# Side-chain swaps in a nanobody against a DUF4404 protein

The surface covered by this nanobody was largely helical, a patch of small and aliphatic side chains bordered by polar and charged ones. It belonged to a DUF4404 family protein from Marinomonas.

Target sequence: MNETHEKTQAEIQSLYDELQAYLNSTIASPEQEHLYQKCDQLGEKLIDFRIALIGNNSILNQANIADLDTLLVEVTAARSNIQKDVSALKTVSQVASLIDKVLEKLIKIV

Starting nanobody: QWQLVESGGGLVQAGGSLRLSCTASGFTVSDYLMAWYRQTAGNEREWVAFILLNGSTTYAKSVKGRFTISRDNAKNTVYLQMNSLKPEDTAVYYCATIDVDDDGDIVIHWGQGTPVTVSS

Predicted starting complex, target first:
């Protein structure tokens, strides 16, 4: 259980860092501005997740293993899609939608 | 037409090794998130390993250090090297391509599976 939560946190941290690197390297556009807002929300949820892990929070202990596995797949898919050429509008939109799904699940868990 | 064909399964003694292969057609394996899943009797499929576009890998805790996912882009093939096999590794192993549609929904393309039995 703890190692699954730690793996999930590590993957979310990687996604956050990769999104930040992308956003810092590009000129802002309306589509990228929305991705920037989602990145901020991801950072807030990452902090909430860490606090719950440190506090031995019963909310995380109630998390369904299937929900954590689904979250890990979604995070991994998002990371993989960032590795495509993100200058394409379709790729940016796909990443944004994947981040929304990650955020939806994180809200339910923490 | 996307196809994934697994091979290399079989019966093996505990402590033994197997290498599973998954040959893809209709797409290039290095363009997608590729995975191995497994399914034990009476249970849902569970992920085992991922290999991302850039070649980085991620493993389930139960197999980390024993299993290695890799790919050969020239052969359009993904491998799962399974070492130090245990009876609890007995399952049908599935190769999968994890795609993402325009709405951001996960779409998984499955192979037909290759059974692995680890005895004693």
């Amino acid at each position: 259980m703890n190692e699954t939560h730690e793996k999930t946190q590590a993957e979310i941290q990687s996604l956050y860092d990769e999104l930040q690197a992308y956003l810092n390297s590009t000129i802002a556009s309306p589509e990228q501005e929305h991705l920037y807002q989602k990145c901020d929300q991801l950072g807030e949820k990452l902090i909430d997740f860490r606090i719950a892990l440190i506090g031995n929070n019963s909310i995380l202990n109630q998390a369904n293993i299937a929900d954590l596995d689904t979250l890990l797949v979604e995070v991994t898919a998002a990371r993989s899609n960032i590795q495509k050429d993100v200058s394409a509008l379709k790729t940016v939109s796909q990443v944004a939608s994947l981040i929304d799904k990650v955020l939806e699940k994180l809200i339910k868990i923490v | 037409q996307w196809q994934l064909v697994e091979s290399g399964g079989g019966l093996v003694q505990a402590g033994g090794s197997l290498r599973l292969s998954c040959t893809a057609s209709g797409f290039t394996v290095s363009d997608y998130l590729m995975a191995w899943y497994r399914q034990t009797a009476g249970n849902e499929r569970e992920w085992v390993a991922f290999i991302l576009l850039n070649g980085s890998t991620t493993y389930a805790k139960s197999v980390k250090g024993r299993f290695t996912i890799s790919r050969d882009n020239a052969k359009n093939t993904v491998y799962l090297q399974m070492n130090s096999l245990k009876p609890e590794d007995t399952a049908v192993y599935y190769c999968a391509t994890i795609d993402v549609d325009d709405d951001g929904d996960i779409v998984i393309h499955w192979g037909q599976g290759t059974p692995v039995t680890v005895s004693s």

All structures were computed, and each swap's effect was inferred from those predictions rather than measured. Residues are numbered sequentially along each chain, not by an antibody scheme.

At the start, the binder's CDR1 and CDR2 lay along the target from Val73 to Lys84, while CDR3 reached Gln94, Leu98 and Lys101. Each design was made from, and compared with, the best one so far, called the reference.

## L52W

The swap L52W in CDR2 sharply decreased predicted affinity. Leu52 had rested against target Thr76, Arg79, Ser80 and Gln83, but with tryptophan the binder could not be placed reliably. The indole was probably too large for the site, and leucine stayed.

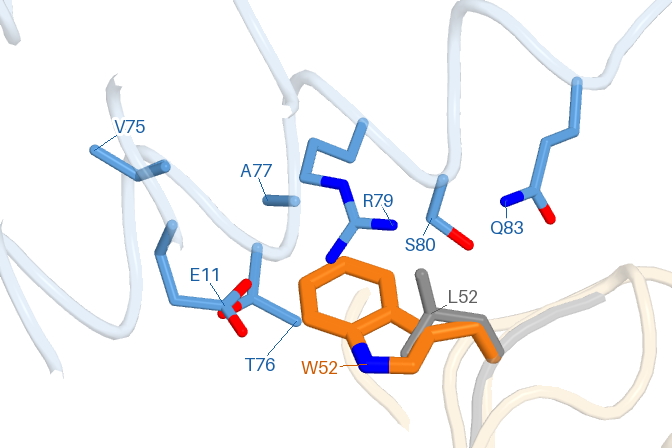
L52W laid onto the earlier pose, with the old side chain gray, the new one orange and target residues, including Thr76, Arg79, Ser80 and Gln83, blue. The close-ups each come from a single predicted structure, whose polar contacts are dashed; a bond that most other predictions lack is treated as absent in the text.

## L33Q

With L33Q in CDR1, predicted affinity rose. Leucine had simply packed against target Thr76 and Ala77. Glutamine still touched Thr76 and added hydrogen bonds to Thr76, Ser80 and the backbone of Ala77, suggesting that an amide suited this hydroxyl-bearing stretch of helix. Elsewhere, binder Tyr59 gained a backbone hydrogen bond with target Lys7. This design became the reference.

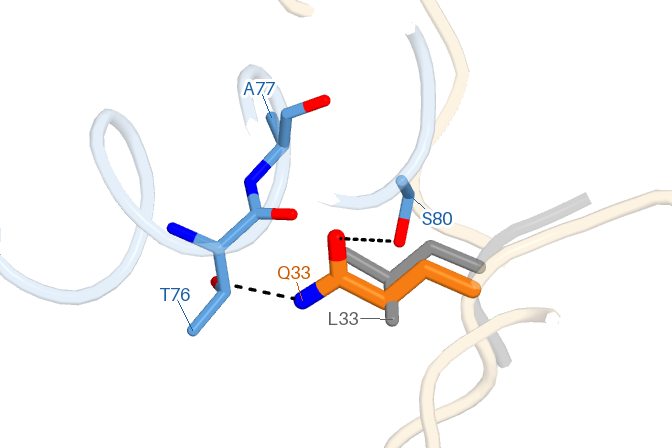
L33Q beside target Thr76, Ala77 and Ser80.

## V100T

The CDR3 swap V100T left predicted affinity about the same. Threonine kept valine's packing and backbone hydrogen bond with target Gln94, but exchanged contact with Leu98 for a hydrogen bond to Asn81. The polar gain may have offset the hydrophobic loss. Valine was retained.

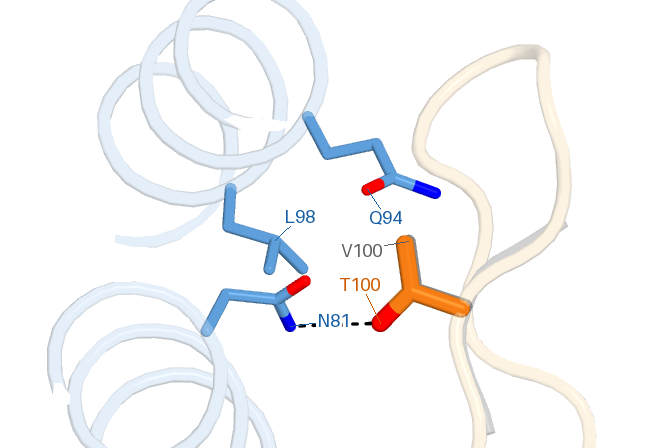
V100T with target Asn81, Gln94 and Leu98.

## I106F

The design carrying I106F in CDR3 scored far below the reference. Isoleucine had contacted target Val73, Glu74, Ala77 and Leu98, whereas phenylalanine gave no dependable model of the complex. The rigid ring may not have fitted as the binder then sat, and the swap was dropped.

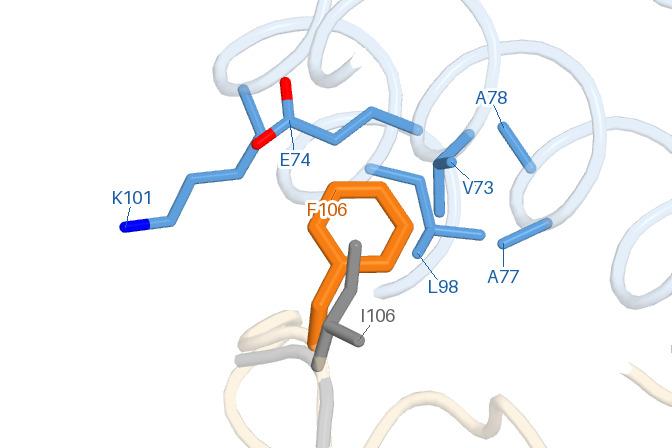
I106F among target Val73, Glu74, Ala77 and Leu98.

## N54D

Predicted affinity fell with N54D in CDR2. Aspartate preserved asparagine's contacts with target Gln83 and formed a salt bridge with Arg79, but it also brought negative charge close to target Glu18. That repulsion, along with the loss of binder Tyr59's hydrogen bond, may have outweighed the new ion pair. Asn54 remained.

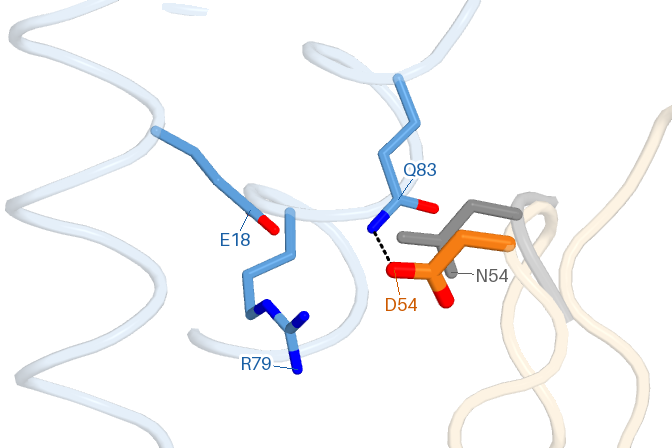
N54D near target Glu18, Arg79 and Gln83.

## L53P and I106F

Together, L53P and I106F were predicted to boost binding. In CDR2, Leu53 had lain against target Ser80, Gln83 and Lys84, while proline only grazed Ser80. In CDR3, Phe106 lost isoleucine's contact with target Val73, kept Glu74, Ala77 and Leu98, and reached Lys101 and Val102. Binder Gln33 traded its hydrogen bond to target Ser80 for one to the backbone of Val73.

Since I106F alone had scored poorly, loosening CDR2 may have let the ring settle into this broader patch. Proline was never tried alone, so its separate effect was unknown. Both swaps entered the reference.

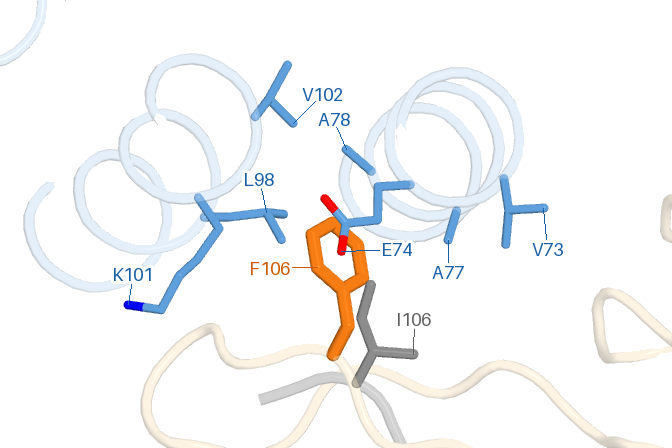
I106F with target Glu74, Ala77, Leu98, Lys101 and Val102.

## L52F and D103K

Pairing L52F with D103K made predicted affinity fall steeply. Binder Leu52 had packed against target Thr76, and Asp103 in CDR3 had only brushed target Ser97. The new design had no trustworthy pose, so added bulk and reversed charge could not be separated as causes. Neither swap was kept.

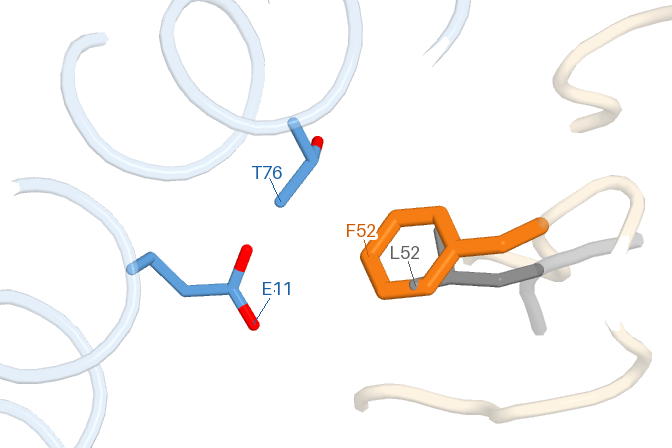
L52F beside target Glu11 and Thr76.

## L52R and D105P

The combination of L52R and D105P was predicted to diminish binding greatly, and the binder's placement became uncertain. Arginine put a long, charged chain where leucine had met target Thr76. Proline removed the carboxylate that had paired with target Lys101 and may have distorted CDR3. Either could have been responsible, and both were discarded.

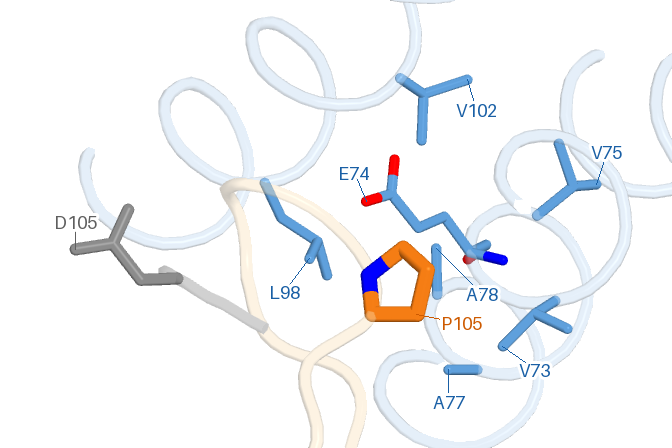
D105P laid onto the earlier pose, with target residues including Glu74, Ala77, Leu98 and Val102.

## D103S

With D103S, predicted affinity decreased sharply. Aspartate had made only glancing contact with target Ser97, whereas serine formed a backbone hydrogen bond with it. Binder Leu52 meanwhile lost its contact with target Thr76. These small changes did not readily explain so large a fall. Asp103 stayed.

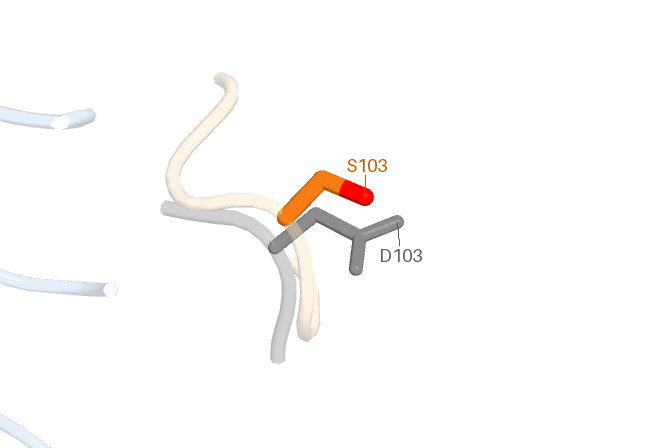
D103S, with no target residue close enough to be drawn.

## F106L

The F106L design scored far below the reference. Phenylalanine had spanned target Glu74, Ala77, Leu98, Lys101 and Val102, but leucine met only Val73. Binder Gln33 also lost its hydrogen bond to the target's Val73 backbone, and new contacts around target Arg79, Ser80 and Lys84 apparently did not compensate. The broad ring seemed necessary to bridge the patch, and it was retained.

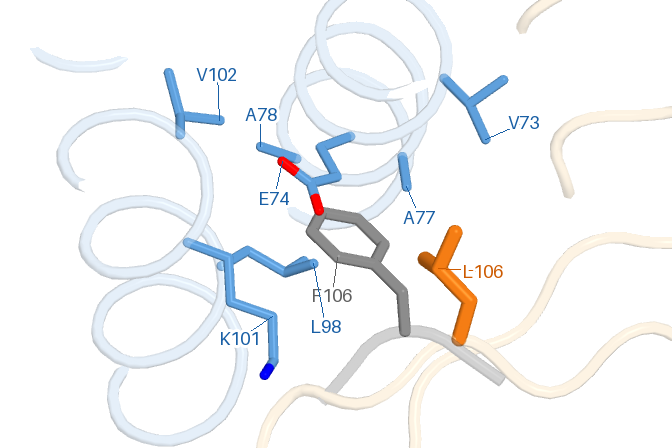
F106L among target Val73, Glu74, Ala77, Leu98, Lys101 and Val102.

## L52T

Predicted affinity increased with L52T. Where leucine had packed against target Thr76, threonine only skimmed Thr76 and Ser80. The binder's neighboring Pro53 now settled onto target Ser80, although binder Gln33 lost its hydrogen bond to Thr76. A shorter side chain may have let CDR2 sit more comfortably against the helix. This design became the reference.

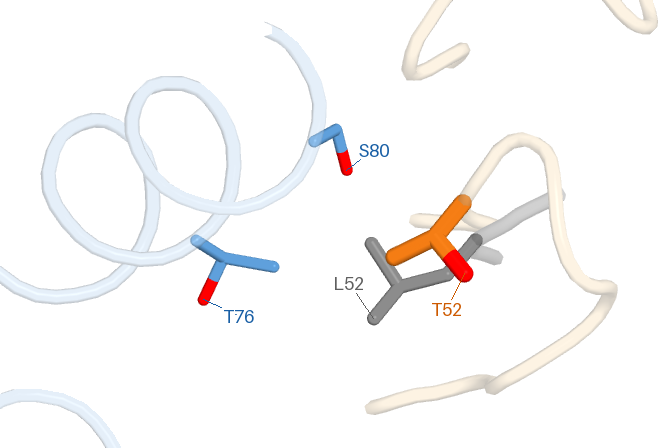
L52T beside target Thr76 and Ser80.

## F50W

In CDR2, F50W caused a large decrease in predicted affinity. Phe50 had covered target Leu72, Val73 and Thr76, a mostly nonpolar surface well suited to a phenyl ring. Tryptophan yielded no reliable complex, perhaps because its larger ring system lacked room. Phenylalanine was kept.

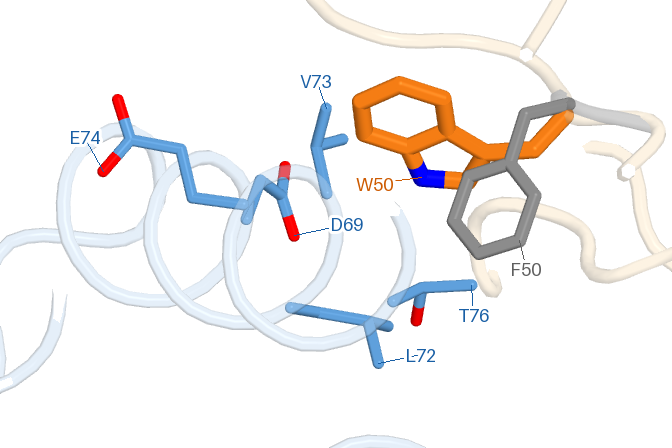
F50W laid onto the earlier pose, near target Leu72, Val73 and Thr76.

## T52Q

The swap T52Q was predicted to diminish binding severely. Threonine's light touch on target Thr76 and Ser80 gave way to a pose too uncertain to interpret. Like tryptophan, phenylalanine and arginine, glutamine can reach farther than leucine or threonine, which pointed to limited space here. Thr52 remained.

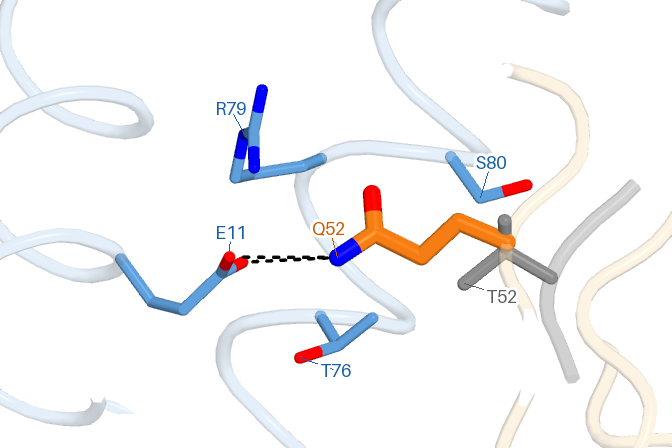
T52Q with target Glu11, Thr76, Arg79 and Ser80.

## G104W

Predicted affinity fell sharply with G104W in CDR3. Glycine had lain just within reach of target Gln94, Ser97, Leu98 and Lys101. Tryptophan pressed against Asn81, Gln94 and Leu98, but the pose shifted, separating binder Asp31 from target Lys84 and binder Val100 from target Asn81. Making room for the ring probably cost more than its contacts returned, and glycine stayed.

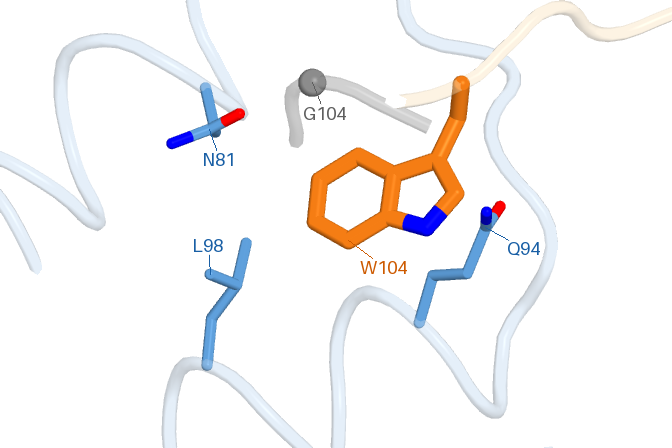
G104W with target Asn81, Gln94 and Leu98, the old binder laid onto the new pose.

## F50Y and F106L

The design combining F50Y and F106L scored far below the reference. Binder Tyr50 kept phenylalanine's contacts with target Leu72, Val73 and Thr76 and added a hydrogen bond to Thr76. Binder Leu106, however, retained only target Glu74 from the ring's patch. F106L had already scored poorly alone, making it the likelier cause, while tyrosine's own effect stayed unresolved. Neither was carried forward.

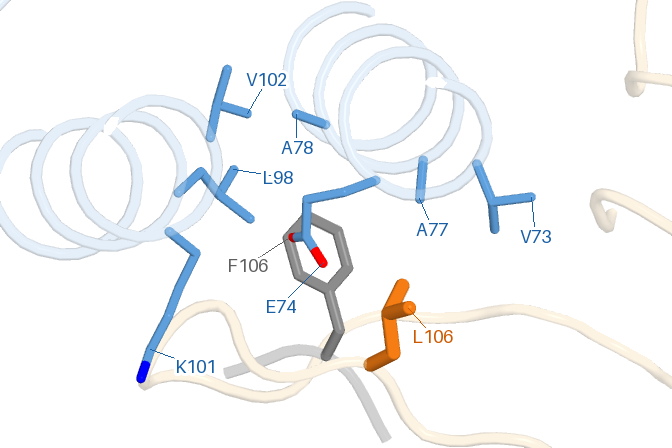
F106L near target Glu74, Ala77, Leu98, Lys101 and Val102.

## Q33N

With Q33N, predicted affinity decreased greatly. Glutamine had packed against target Thr76 and Ala77 and hydrogen-bonded to the backbone at Val73 and Ala77. Asparagine bonded to Ser80 instead, and binder Phe50 lost contact with target Leu72. One methylene shorter, the side chain apparently could not reach the same partners. Gln33 was retained.

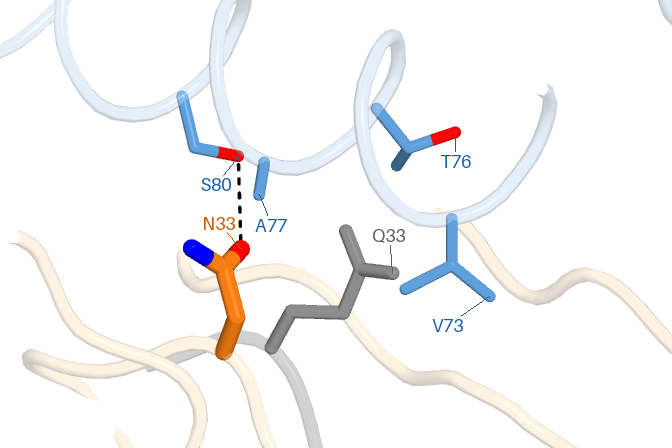
Q33N beside target Val73, Thr76, Ala77 and Ser80.

## L33Q, L52T, L53P and I106F together

The best design carried these four swaps. It scored far above the starting nanobody, and its interface was predicted with confidence.

Final sequence: QWQLVESGGGLVQAGGSLRLSCTASGFTVSDYQMAWYRQTAGNEREWVAFITPNGSTTYAKSVKGRFTISRDNAKNTVYLQMNSLKPEDTAVYYCATIDVDDDGDFVIHWGQGTPVTVSS

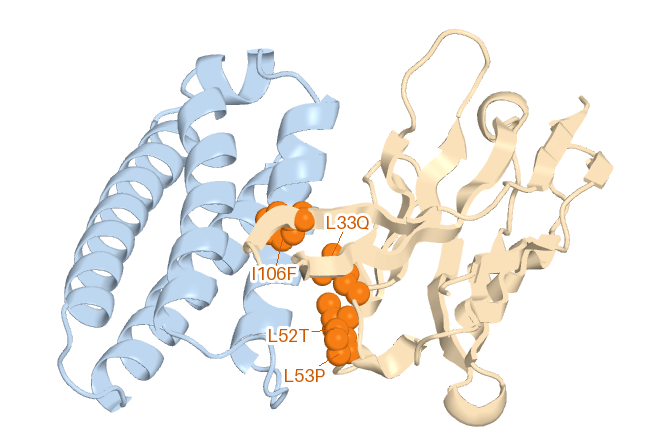
The final complex, with the target pale blue, the binder pale orange and the side chains changed from the start as orange spheres.

The predictions favored a binder anchored by two phenyl rings: Phe50 on target Leu72, Val73 and Thr76, and Phe106 spanning from target Glu74 and Ala77 to Leu98, Lys101 and Val102. The second ring was favored only alongside binder Pro53. Position 33 did best with an amide long enough to reach the target's helical backbone, and position 52 with a compact side chain such as threonine.

Around this core, the binder's aliphatic Ile98 and Val100 and framework Trp47 supplied further packing. Salt bridges joined binder Asp105 to target Lys101 and binder Lys64 to target Glu3.

The predictions disfavored long or bulky residues at binder position 52, tryptophan at 50 or 104, leucine at 106, a shorter amide at 33 and negative charge at 54. They also favored keeping Asp103, although its contacts did not reveal why.